# Side chains at the interface of a minibinder and a nucleotidyltransferase domain

The target is a nucleotidyltransferase domain-containing protein from Synechococcales, and the sequence shown may be one domain of it.

Target sequence: MAALSTLGRIRQARHESWLADLRRKTEEVGQACVKQGIGIEQVLLFGSRARGDFDGHSDVDLIAVGTTQQDAEAVADALADAHLGDDLIAMSRESWQRKARASHPTWRATFSEAVPIFQRGS

The starting design is a 69-residue minibinder: SPRRLQRRMRERAARDPAVRAAFREFEEGFPEPDPGYEADVLVRIKQFSARDPEVGRRLLAILRSILKE

Backbone model:
Amino acid sequence: MAALSTLGRIRQARHESWLADLRRKTEEVGQACVKQGIGIEQVLLFGSRARGDFDGHSDVDLIAVGTTQQDAEAVADALADAHLGDDLIAMSRESWQRKARASHPTWRATFSEAVPIFQRGS
Amino acid sequence: SPRRLQRRMRERAARDPAVRAAFREFEEGFPEPDPGYEADVLVRIKQFSARDPEVGRRLLAILRSILKE
Repeated sequence: MAALSTLGRIRQARHESWLADLRRKTEEVGQACVKQGIGIEQVLLFGSRARGDFDGHSDVDLIAVGTTQQDAEAVADALADAHLGDDLIAMSRESWQRKARASHPTWRATFSEAVPIFQRGS
Repeated sequence: SPRRLQRRMRERAARDPAVRAAFREFEEGFPEPDPGYEADVLVRIKQFSARDPEVGRRLLAILRSILKE
């Protein structure tokens, strides 16, 4: 990584702090989902905030992956109730895996930029 | 249904001149509608918004309106 100016280092540190806070809050929601028997698998940040080209007004875009579509929708509802995420995509594991295998440019770009913020423990 | 969503998006985009002009490019290379089409549309809107924020906002509003039906 190339060296950053002083202002660039401050901006990066604020983004990393914001992301750490988002991860912490998403972890709380994810563990609650697990305790409720909801088949949560992962939550990912995408869009401008994942790319780092955002401002304070930028949307927080999240993908919720669940074992089934119903699980994914329950995860998205839990995230919305916790006021996490402005646009929420709910995807089953199968749908997520199918998009990962597709060569469609839109999904390739999304997979490249997405940042995991919750992953089911093993 | 995925094809209903595609048809509704096209109908709504055709009524807004600013969105209409961009909608052909928005659909370029877009996959055939399948059960994941809603996610495809949202992801594409967010990527398109990076280049054209005003049109992206209008497309998102259209999508949200259709999904509330």

The site on the target includes an acidic cluster (D59, D61, D87), nonpolar strand residues (I89, M91), a helix bearing R98 and K99, and a stretch from H104 to E113.

Every verdict on binding here comes from a prediction, with structures and outcomes alike computed rather than measured. Each design makes one substitution in the parent sequence, the best sequence so far, and is compared with it.

## The acidic cluster and its neighbours

In the binder's fourth helix, R64 forms a salt bridge with target D87. Does R64P impair binding to the target?

Yes, predicted binding is severely impaired. The binder cannot be placed reliably, so there are no new contacts to interpret. Proline removes the charge and probably also distorts the helix.

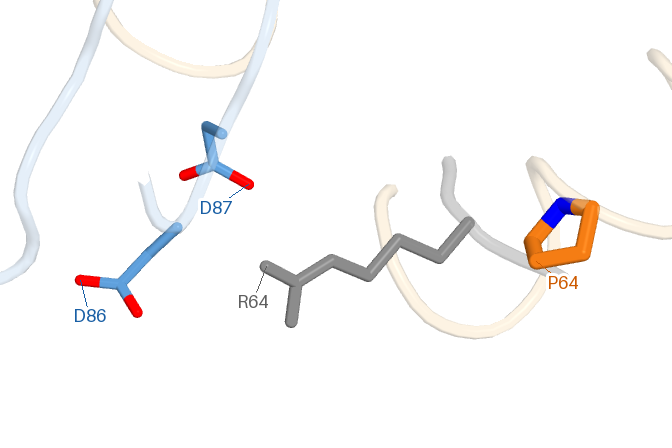
R64P beside target D86 and D87, with the old side chain gray, the new one orange and target residues blue. Here and below, any dashes link polar atoms that lie close in one sampled model; the description keeps to bonds found in a majority of the models.

V43, in the binder's third helix, rests against target T106, W107 and T110. Is the V43H variant an upgrade or a downgrade?

A major downgrade is predicted, and no dependable bound arrangement emerges. The larger, more polar histidine likely fits poorly in a space suited to valine.

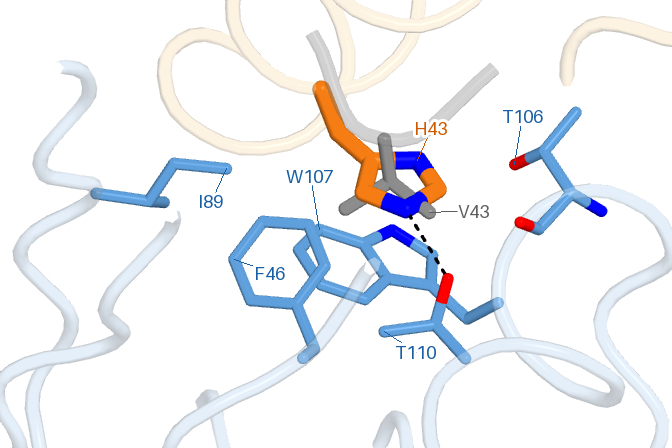
V43H among target F46, I89, T106, W107 and T110.

Binder loop residue G36 only grazes target K99. Is G36D a neutral change as far as binding goes?

No, it is predicted to be beneficial. D36 forms a salt bridge with target R98, hydrogen-bonds to S95 and lies against M91 and K99, while binder A39 gains contact with target I89. An acid seems well matched to this basic helix. G36D enters the parent sequence.

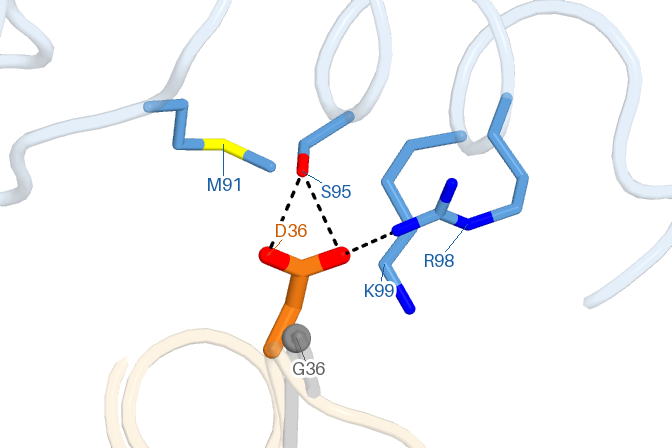
G36D with target M91, S95, R98 and K99.

From the third helix, binder K46 forms salt bridges with target D59, D61 and D87 and leans on F46. Would K46R bind any differently from the parent sequence?

Yes, far more weakly in the prediction. Arginine keeps all three salt bridges, with some packing shifted from D87 to D59, so the contacts hardly explain the loss. Its broad, flat tip may fit the cluster less well than lysine's compact one.

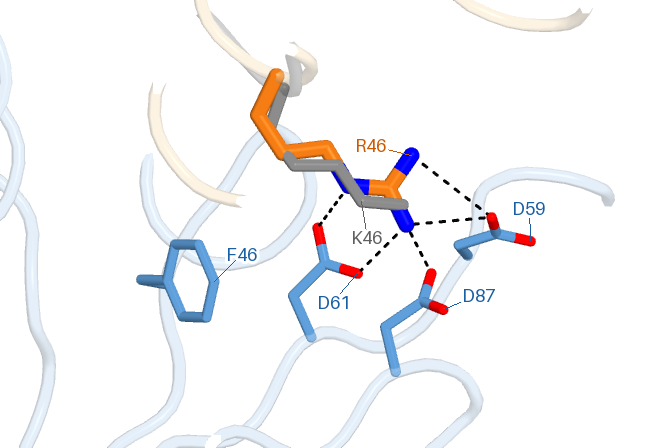
K46R with target F46, D59, D61 and D87.

## The rim of the interface

Binder R44, also in the third helix, sits against target T106. What is the expected consequence of R44F for target engagement?

Probably much stronger engagement. F44 itself only brushes T106, but binder F30 now meets target T106 and W107, and binder Q47 trades its T106 contacts for a hydrogen bond to target E113. The benefit may therefore be indirect, with the ring helping other residues settle. R44F is carried forward.

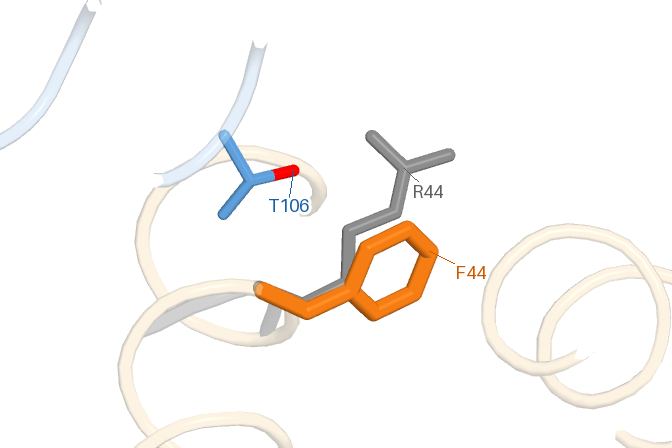
R44F beside target T106.

K68, near the end of the binder's fourth helix, makes no lasting contact with the target. Does K68A raise, lower or preserve binding?

It preserves predicted binding. Alanine has no steady partner either, so the interface probably has little to lose here. The parent sequence keeps K68.

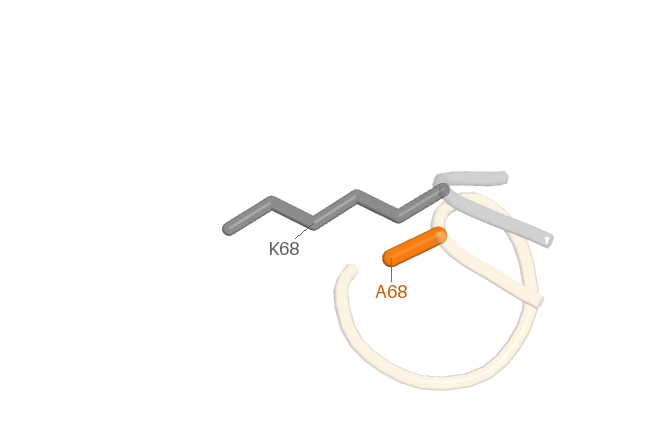
K68A, with no target residue near enough to draw.

Binder loop residue D34 makes a salt bridge with target K99. Does D34P impair binding?

Yes, modelled binding falls sharply. Proline finds no steady contact. Binder D36 picks up a bridge to K99 but leaves target M91, and binder A39 loses target I89. The lost charge and a reshaped loop may both contribute.

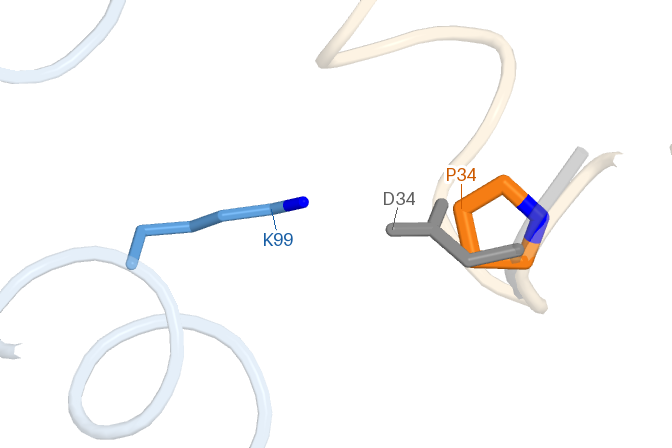
D34P beside target K99.

L60, in the binder's fourth helix, lightly touches target D59 and D87. Is L60I an upgrade or a downgrade?

Neither; the prediction is a sideways move. Isoleucine rests on D87, but a nonpolar group presumably gains little against an acid. L60 stays.

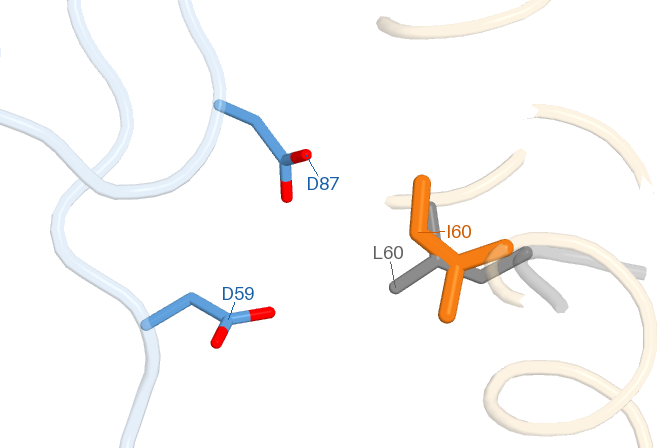
L60I with target D59 and D87.

## Around the target's H104 to W107 segment

In the third helix, binder A39 nestles against target I89 and W107. Is A39V a neutral change?

No, it is computed to be detrimental. Valine keeps both partners and reaches target M91, which binder D36 no longer touches. Several contacts also appear elsewhere, so the cause is unclear, though the branched side chain may crowd a close fit.

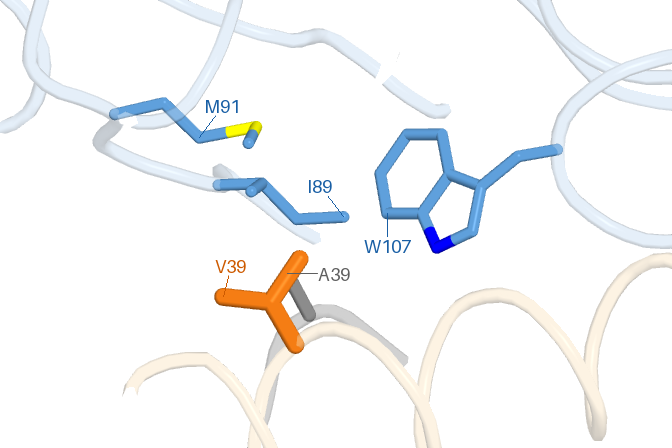
A39V with target I89, M91 and W107.

G29, in the binder's second helix, hydrogen-bonds through its backbone to target H104. Would G29E bind any differently from the parent sequence?

Yes, it is expected to bind more strongly. Glutamate keeps that bond, lies along target H104, P105 and T106, and hydrogen-bonds to both the backbone and side chain of T106. Binder Q47 also gains contact with target A109. The carboxylate plausibly caps the start of the target helix, where backbone NH groups need partners. G29E joins the parent sequence.

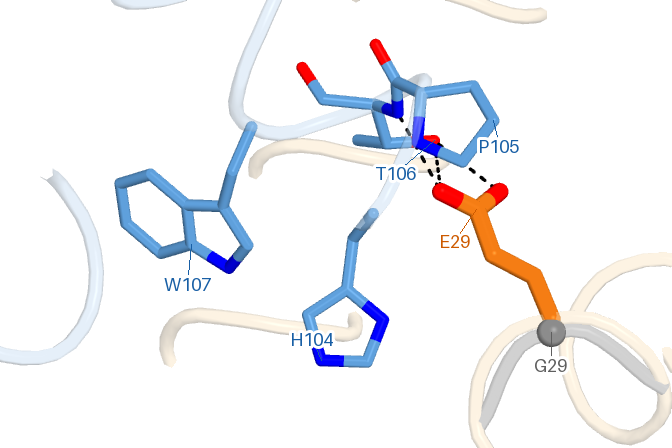
G29E with target H104, P105, T106 and W107.

Binder E29 now spans target H104, P105 and T106. What is the predicted consequence of E29T for engagement?

Probably weaker engagement. Threonine retains only the backbone bond to H104, and binder Q47 loses target A109 and T110. Like glycine, threonine lacks the reach and charge that seem useful here.

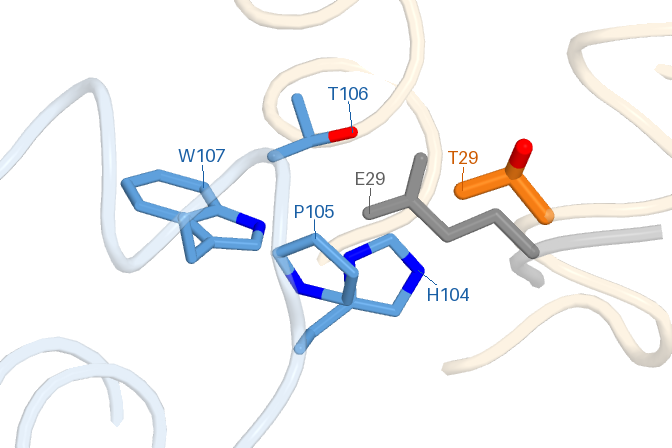
E29T with target H104, P105, T106 and W107.

The ring of binder loop residue F30 lies against target H104, T106 and W107. Does F30N raise, lower or preserve binding?

It lowers predicted binding. Asparagine hydrogen-bonds to H104 and T106 but gives up W107, and binder E29 loses several contacts, including its bond to the T106 backbone. The new polar bonds apparently cannot replace a broad aromatic surface.

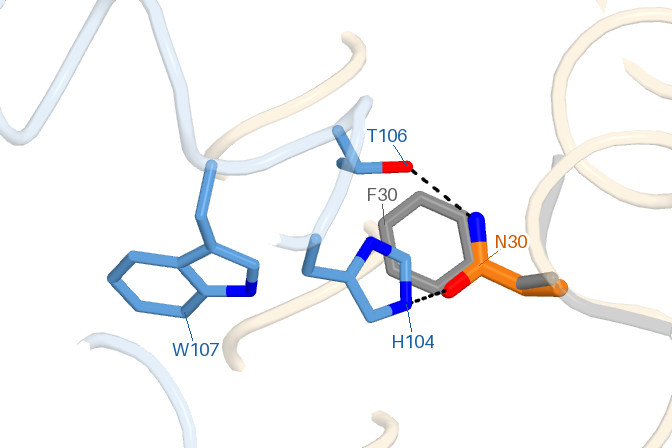
F30N with target H104, T106 and W107.

## Along the binder's third and fourth helices

Binder L42 contacts target D87 and I89 from the third helix. Does L42Y impair binding?

No; predicted binding is left intact. Tyrosine keeps both partners, although binder A39 loses target I89 and binder K46 loses its packing against D87. There seems to be room for a ring but no net reward, and L42 stays.

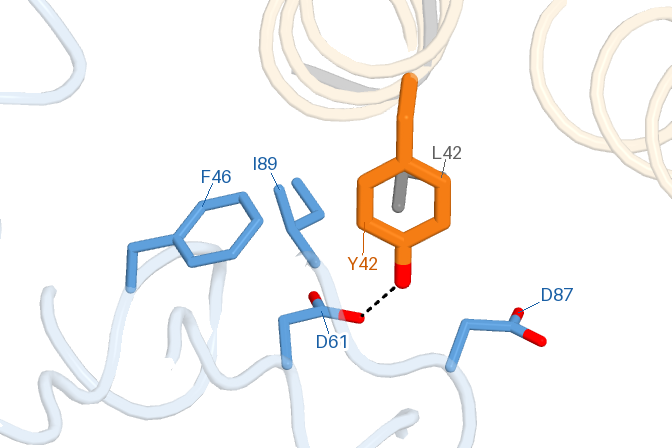
L42Y with target F46, D61, D87 and I89.

In the same helix, binder D40 forms a salt bridge with target K99 and a hydrogen bond with W107. Is D40I an upgrade or a downgrade?

A predicted downgrade. Isoleucine touches both residues but can make neither polar interaction, which likely accounts for the decline. Among other shifts, binder A39 loses target I89 and W107, and binder E29 loses its backbone bond to target H104.

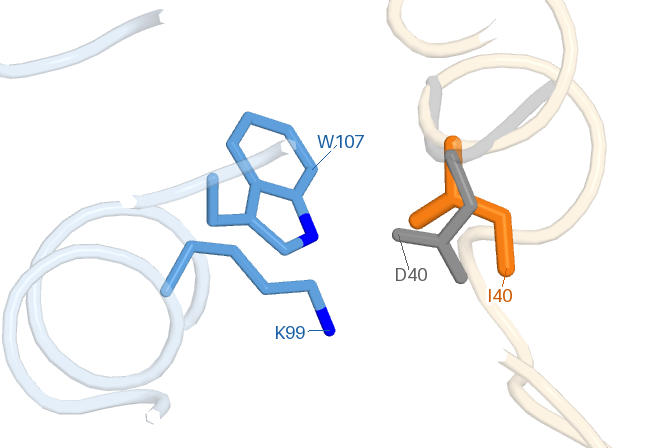
D40I with target K99 and W107.

Binder R64 now bridges to both target D59 and D87. Is R64H neutral for binding?

Yes, neutral as modelled. Histidine replaces the salt bridges with a hydrogen bond to D87. This suggests that proline's effect here owes more to backbone disruption, or to losing polar contact altogether, than to charge. R64 is retained.

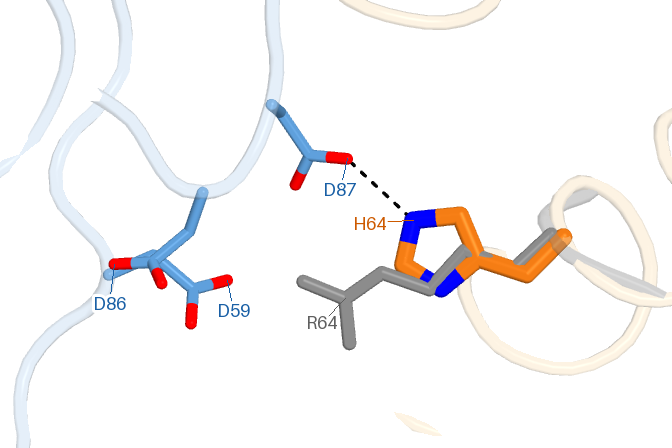
R64H with target D59, D86 and D87.

Binder L42 still lies against target D87 and I89. Would L42F bind any differently from the parent sequence?

No, essentially no differently in the prediction. Phenylalanine keeps the same partners, while binder A39 moves from target I89 to M91 and binder D36 adds a bridge to target K99. As with tyrosine, a ring appears to do leucine's job no better, and it is not adopted.

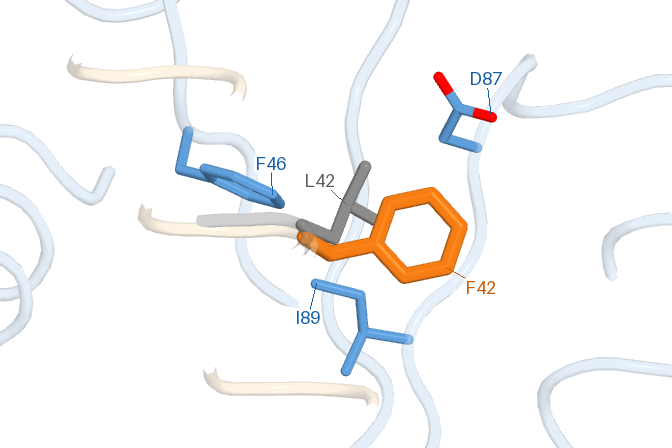
L42F with target F46, D87 and I89.

A50, in the binder's third helix, just reaches target R51. What consequence is expected from A50P?

Probably no change in engagement. Proline makes only glancing contact with target R51 and D53. This peripheral spot, late in the helix, may tolerate a backbone restriction that position 64 does not. A50 remains.

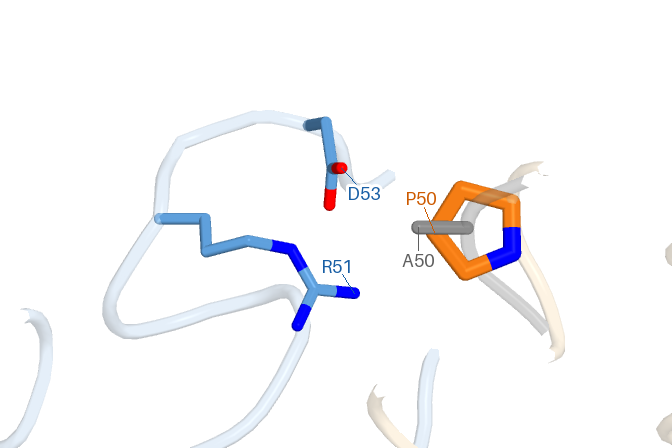
A50P with target R51 and D53.

Binder Q47, in the third helix, touches target A109 and hydrogen-bonds to T110 and E113. Does Q47V raise, lower or preserve binding?

It preserves computed binding. Valine keeps only the A109 contact, so the hydrogen bonds may add little, perhaps because water satisfies those groups equally well. The parent sequence keeps Q47.

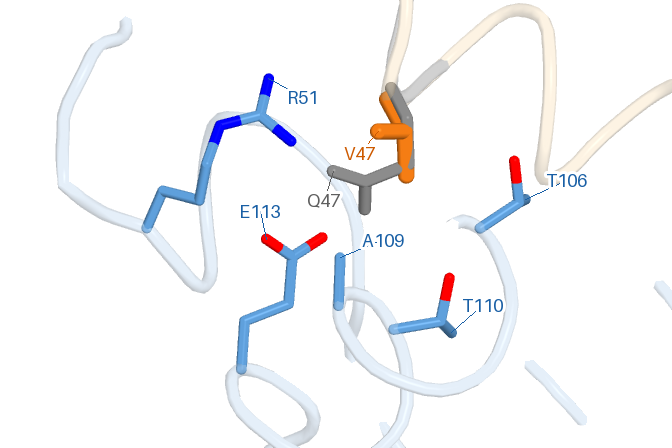
Q47V with target R51, T106, A109, T110 and E113.

## The interface as a whole

The best design overall is G29E+G36D+R44F. It is predicted to bind far better than the starting design, and its interface is modelled with confidence.

Final sequence: SPRRLQRRMRERAARDPAVRAAFREFEEEFPEPDPDYEADVLVFIKQFSARDPEVGRRLLAILRSILKE

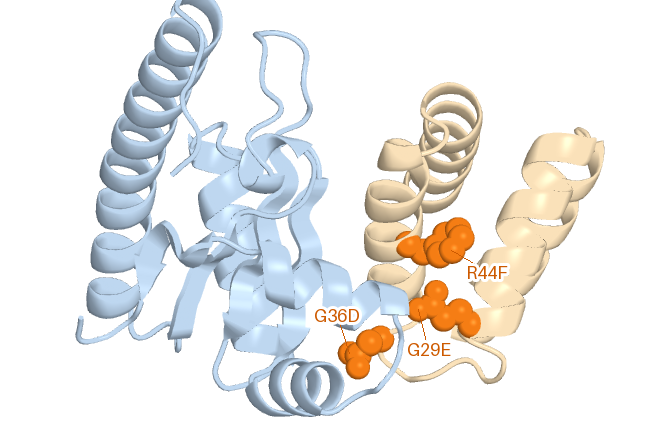
The final complex, with the target pale blue, the binder pale orange and side chains that differ from the start as orange spheres.

The predictions favor a binder whose third helix presents lysine at 46 to the target's acidic cluster, with a small alanine at 39 and a compact, nonpolar valine at 43 against target W107. They favor aspartates at binder positions 34, 36 and 40, facing target R98 and K99. Near target H104 and T106, they prefer glutamate at 29 and phenylalanine at 30, along with a phenylalanine at 44 that probably helps indirectly.

Binder positions 42, 47, 50, 60 and 68 tolerate the substitutions tried, and 64 accepts histidine. The changes to avoid most, by these predictions, are proline at 34 or 64, histidine at 43 and even the seemingly conservative arginine at 46. They also disfavor threonine at 29, a small polar residue at 30, added bulk at 39 and a nonpolar replacement for the acid at 40.